# Side-chain substitutions in a minibinder against a Streptomyces SH3 domain-containing protein

The target is an SH3 domain-containing protein from Streptomyces.

Target sequence: MRMFRKIAVAGTAAAVSTVLFAGTALAAPSYAEGLVVSSSGVKVRANATTTSRVVGSLGPWEKVRLSCQVQAKWVEGNNIWYRLHGQPGWVSARYVHNYTVVEWC

Starting binder sequence: SLEEFIRLLDRLLEMVKRGASLDRIERFFRFMERRLREFKRAVRSGDVEEREIASRFEAILEHFREWIREQRRKQAQ

All structures and binding effects here are computational predictions, not measurements.

1. I60L+F64L alters helix 3 of the binder, where I60 rests on target L35, H97 and Y99, and F64 on target W61. The predicted effect on affinity is detrimental, so the starting design remains the current lead. Both leucines keep those partners, while binder R56 gains a backbone hydrogen bond with target H97 and binder H63 loses contact with it. Hydrophobicity alone may be insufficient without the original shapes.

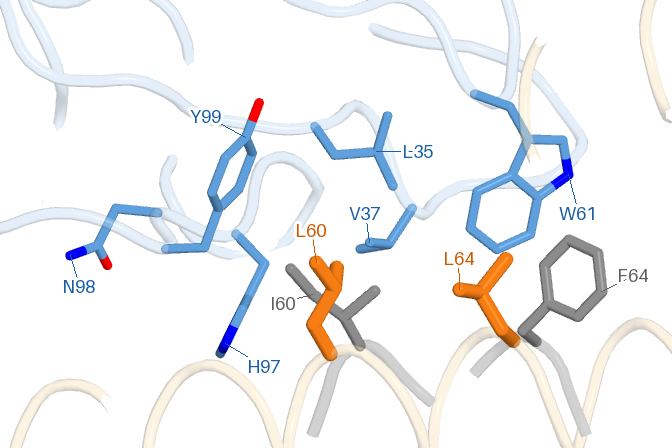
I60L+F64L near target L35, W61, H97 and Y99, with old side chains gray, new ones orange and target residues blue. Only one of the repeated predictions is pictured each time, with dashes for its possible hydrogen bonds; some don't hold up in repeat predictions, and the text doesn't count them.

2. F57L+F64Y replaces the phenylalanines lying against target Y99 and W61, respectively. This variant is predicted to bind far less well than the current lead. No reliable binding arrangement emerges. Losing one aromatic ring or adding a hydroxyl to the other could disrupt the nonpolar packing.

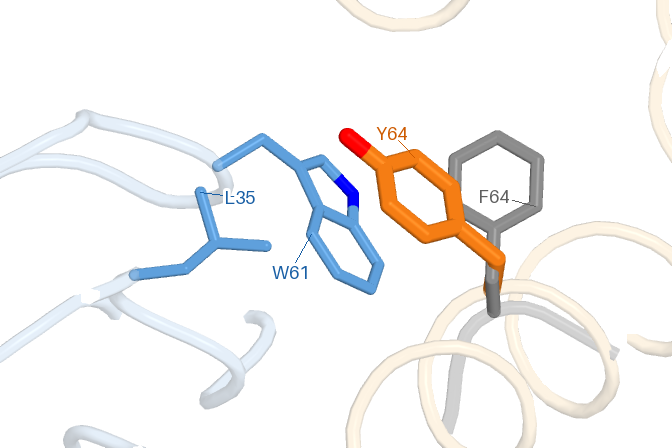
F64Y, overlaid on the earlier pose, near target L35 and W61.

3. R56N+F64L changes the arginine that hydrogen-bonds to target N98 and the ring against target W61. With these substitutions, recognition is expected to deteriorate. Binder N56 touches target H97 and N98 without the hydrogen bond, and L64 still meets W61. Either the missing bond or the smaller surface offered to the tryptophan could be responsible.

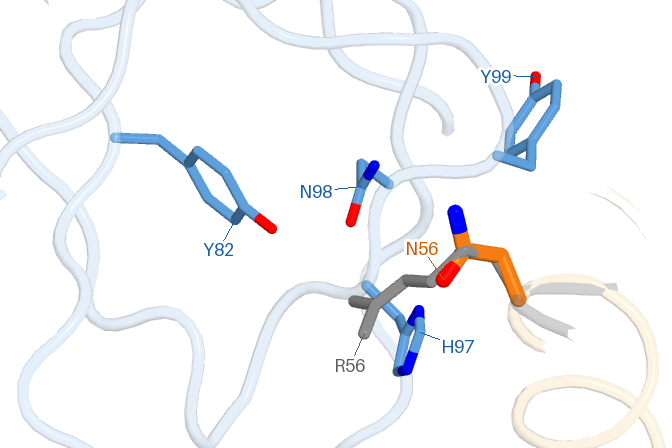
R56N near target H97, N98 and Y99.

4. I53M+F64W replaces the isoleucine nestled against the target's Y99, T100 and V101 loop, along with the ring on target W61. The modelled interface is much less stable. The binder finds no dependable pose, perhaps because flexible methionine fits the loop poorly or tryptophan crowds its neighbour.

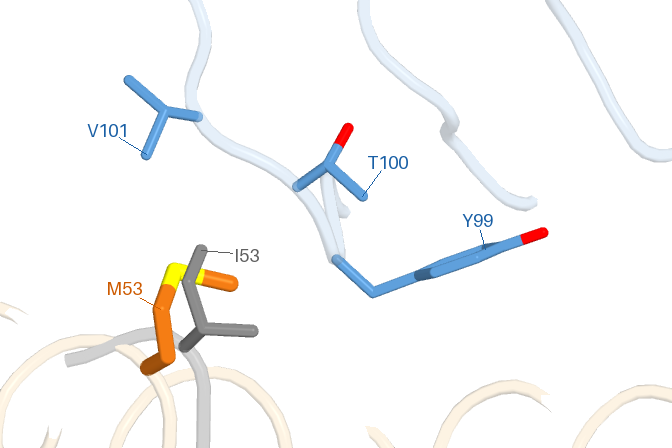
I53M near target Y99, T100 and V101.

5. I53W+R56E changes the same loop contact and the hydrogen-bond partner of target N98. The pair is likely a large setback for binding. The binder shifts: W53 keeps target Y99 and T100 but loses V101, while E56 only grazes target R2 and H97. Added bulk and reversed charge may both disturb the fit.

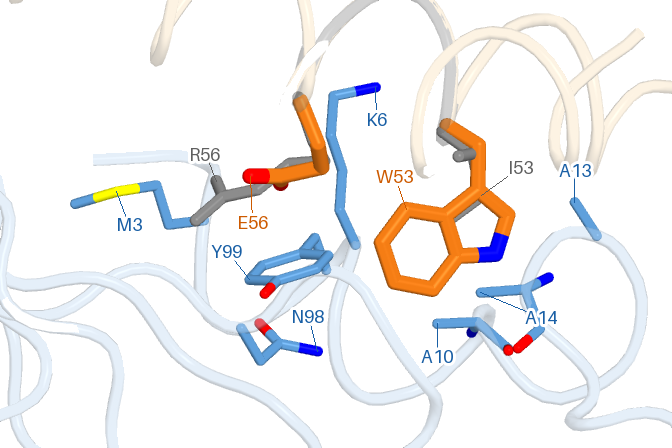
I53W+R56E, with the old binder overlaid on the new pose, near target M3, K6, N98 and Y99.

6. D10A+L13F alters helix 1, where D10 forms a salt bridge with target K63 and L13 sits against target L35, W61 and K63. Predicted binding is sharply down. No credible pose is found. Alanine cannot pair with the lysine's charge, and phenylalanine may be too large for the leucine's place.

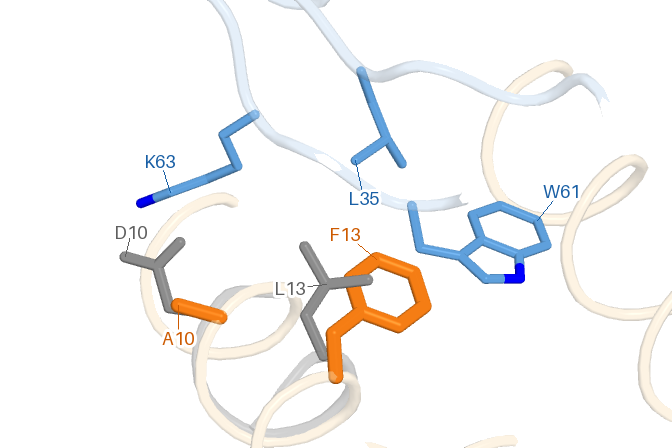
D10A+L13F, overlaid on the earlier pose, near target L35, W61 and K63.

7. I53H+R56L replaces the contact with target Y99, T100 and V101 and the hydrogen bond to target N98. The expected effect on affinity is detrimental. The binder repositions, leaving H53 without a lasting partner and L56 against target F4, Y99 and T100. These nonpolar contacts apparently do not compensate for those surrendered.

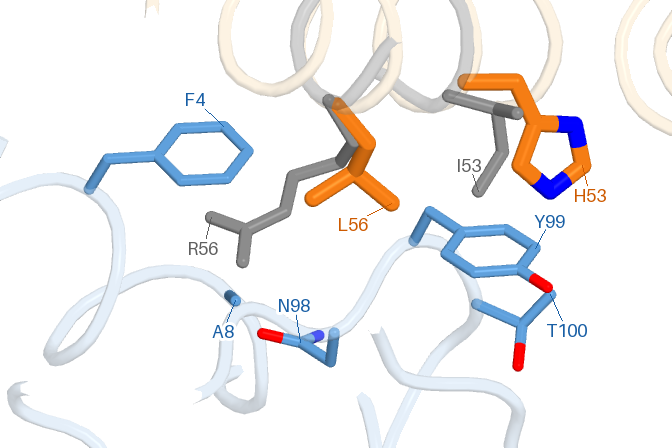
I53H+R56L, with the old binder overlaid on the new pose, near target F4, N98, Y99 and T100.

8. L9M+I60W changes residues on helices 1 and 3 that both touch target L35 and Y99, with I60 also reaching H97. The variant is computed to fall far short of the current lead in binding. It has no well-defined pose. Tryptophan plausibly overfills this shared patch, though methionine may contribute.

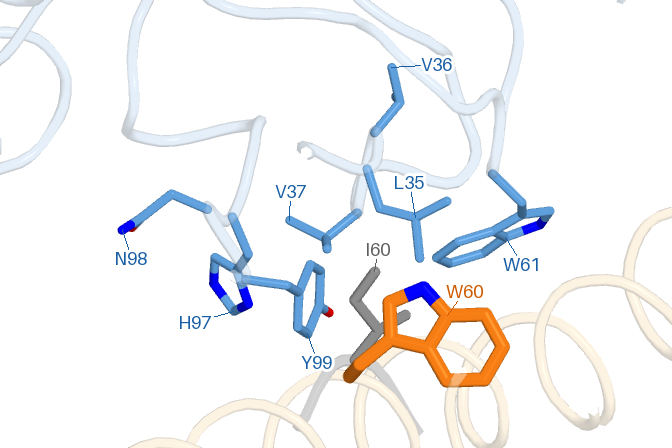
I60W near target L35, V37, H97 and Y99.

9. I6E+R24E replaces a helix 1 residue touching target Y99 and a helix 2 residue with no persistent target contact. Recognition is predicted to improve, and this variant becomes the current lead. The pose shifts, E6 still lies against Y99, and binder H63 leaves target H97. The contacts do not explain the gain; the more negative charge is one possible contributor.

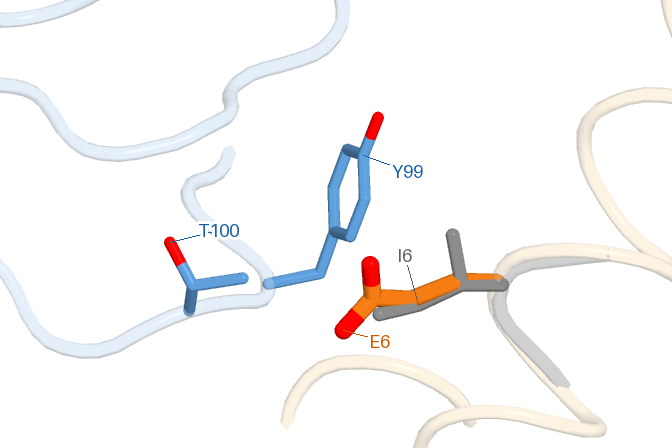
I6E, with the old binder overlaid on the new pose, near target Y99 and T100.

10. V16R+F31E changes residues on helices 1 and 2, neither in steady contact with the target. The modelled interface is more stable, and both substitutions are carried forward. Binder R16 now reaches target W61, and binder H63 hydrogen-bonds to target H97. Arginine's long chain and flat, charged tip suit a tryptophan ring, but E31, which remains out of contact, could help indirectly.

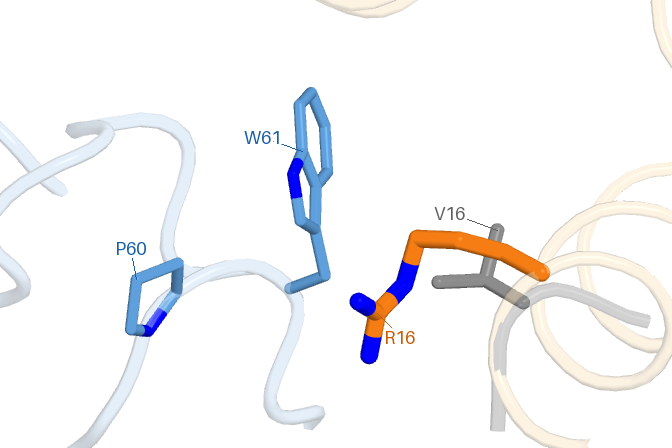
V16R near target P60 and W61.

11. R16M+I53N replaces that arginine on target W61 and the isoleucine on target Y99, T100 and V101. This is likely a setback for binding. M16 retains W61, but N53 disengages, binder E49 loses target V101, and binder R56 loses its hydrogen bond to target N98. Despite new contacts elsewhere, the pattern suggests that small, polar asparagine cannot hold the loop.

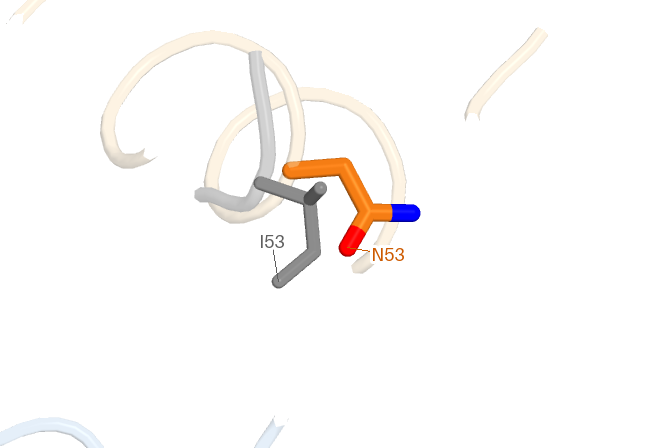
I53N, with the old binder overlaid on the new pose and no target residue close enough to draw.

12. E49T+I53V shortens helix 3 residues that both meet target V101, with I53 also covering Y99 and T100. Computed binding is down. T49 merely brushes V101, and V53 scarcely reaches Y99 and V101. Side-chain length appears to matter along this loop.

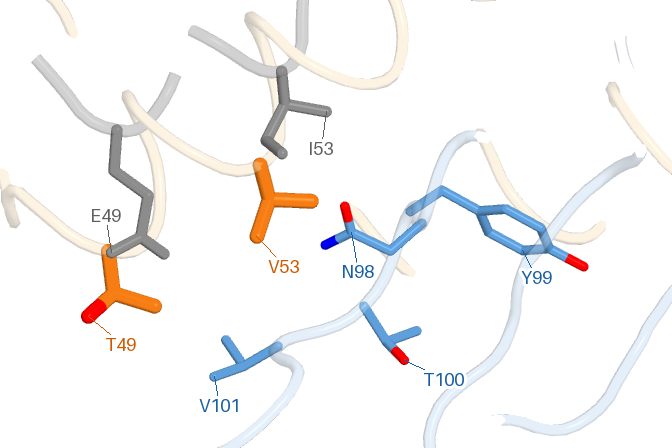
E49T+I53V near target Y99, T100 and V101.

13. S21P+R56Q changes a binder loop residue with no regular target contact and the arginine that, in the current lead, hydrogen-bonds to target H97 and N98. The predicted effect on affinity is beneficial, making this the current lead. Q56 touches both but bonds only to H97; binder A59 gains contact with H97 as binder H63 loses its bond there. Glutamine may fit more neatly, or proline, still out of contact, may stiffen the binder's loop.

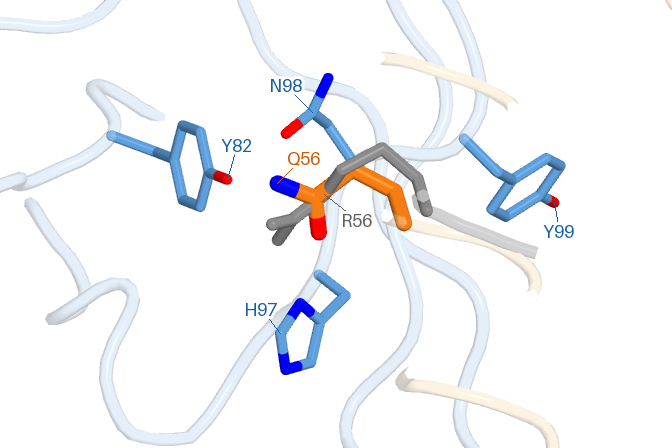
R56Q near target H97, N98 and Y99.

14. H63W+F64R replaces helix 3 neighbours resting on target V37 and W61, respectively. This binder is expected to underperform the current lead by a wide margin. It settles into no trustworthy pose. Tryptophan may crowd V37, and although arginine is accommodated beside W61 at binder position 16, position 64 may need a nonpolar ring.

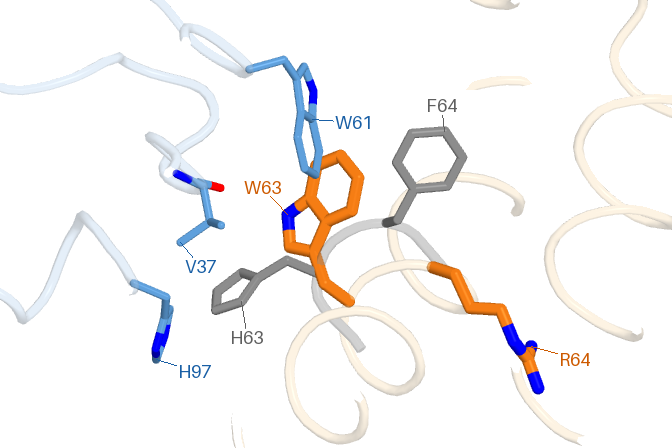
H63W+F64R, overlaid on the earlier pose, near target V37, W61 and H97.

15. Q56F+F64H changes the glutamine bonded to target H97 and the ring on target W61. Predicted recognition deteriorates greatly. The bound arrangement is left unresolved. Phenylalanine cannot supply the side-chain hydrogen bond, and histidine offers a smaller, more polar ring, so either could be at fault.

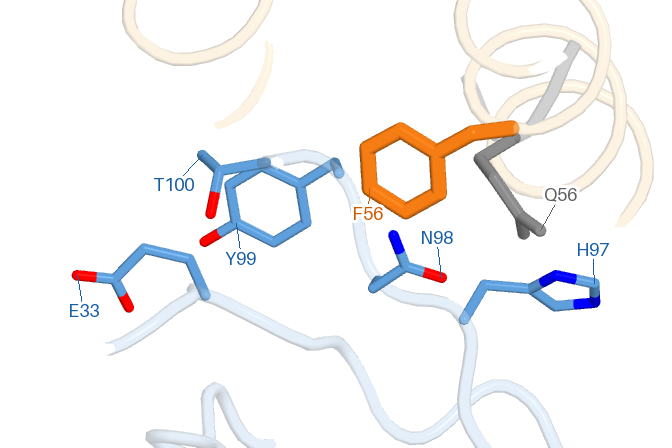
Q56F, overlaid on the earlier pose, near target H97, N98 and Y99.

16. E6Q+I60L alters the glutamate now touching target Y99 and T100 and the isoleucine on target L35, H97 and Y99. The interface is predicted to be far less stable. Q6 loses T100 and L60 loses H97, while binder L9 and Q56 part from target L35 and N98, respectively. As in variant 1, leucine's different branching may fit poorly, though the lost charge could also matter.

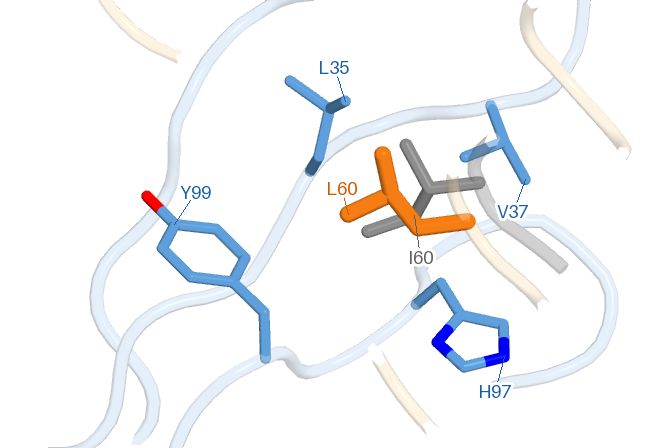
I60L near target L35, V37, H97 and Y99.

17. E31R+S45R places arginines in helix 2 and a binder loop, at positions with no sustained target contact. For binding, this is likely a wash, and the current lead stays. Neither arginine engages the target, which probably explains the tolerance and argues against a simple preference for negative charge.

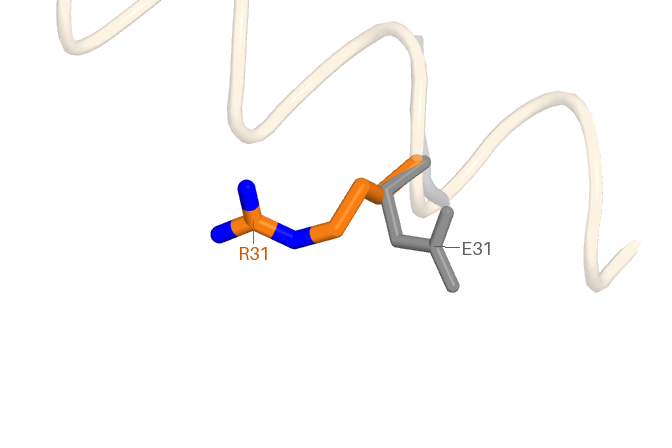
E31R, with no target residue close enough to draw.

18. A59T+I60V changes the alanine against target H97 and the isoleucine spanning target L35, H97 and Y99. Modelled binding is steeply down. T59 keeps H97, but V60 only skims L35 and H97, and binder L9 and Q56 lose packing on target L35 and H97, respectively. Valine seems too short to fill this site, although threonine's extra bulk may also interfere.

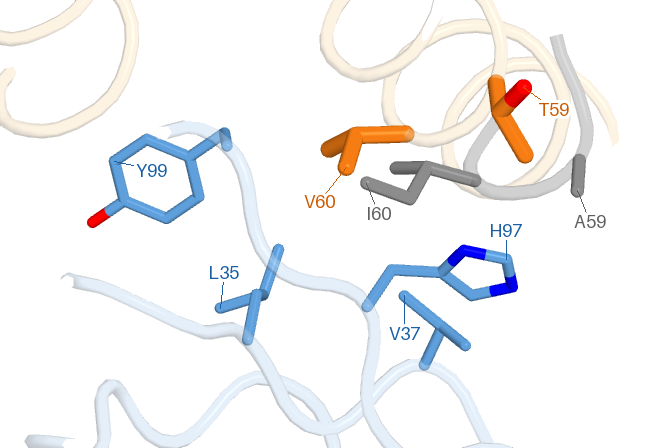
A59T+I60V near target L35, V37, H97 and Y99.

The best design is variant 13, which carries I6E+V16R+S21P+R24E+F31E+R56Q. It has a confidently modelled interface and is predicted to bind far better than the starting design.

Final binder sequence: SLEEFERLLDRLLEMRKRGAPLDEIERFFREMERRLREFKRAVRSGDVEEREIASQFEAILEHFREWIREQRRKQAQ

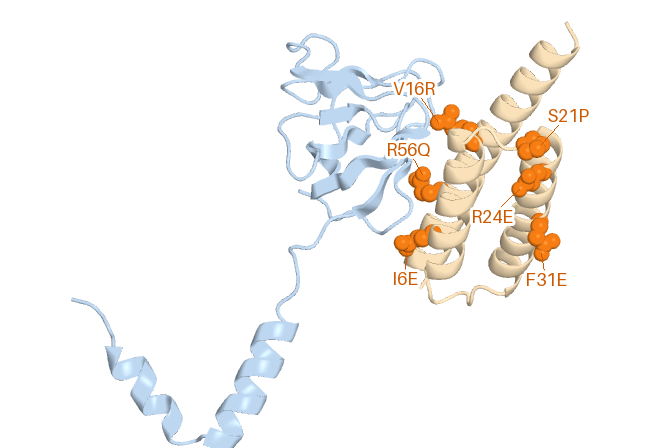
The final complex, with the target pale blue, the binder pale orange and side chains that differ from the start as orange spheres.

The predictions favor closely fitted hydrophobic side chains on helices 1 and 3, although paired substitutions leave individual contributions uncertain. Binder L9, L13, F57 and I60 cover the patch formed by target L35 and Y99, while binder I53, supported by E49, holds the target's Y99 to V101 loop. Target W61 is met by the binder's aromatic F64 and W67, together with L13 and the long side chain of R16.

Around this core, the predictions favor an acidic binder D10 opposite target K63, E6 beside target Y99 and T100, a hydrogen-bonding Q56 and small A59 at target H97, and H63 against target V37. They disfavor enlarging, shortening or adding polarity to I53, reshaping I60 and replacing F64: every variant that changes one of these is predicted to bind worse. Binder positions away from the interface, such as 31 and 45, appear to allow more freedom.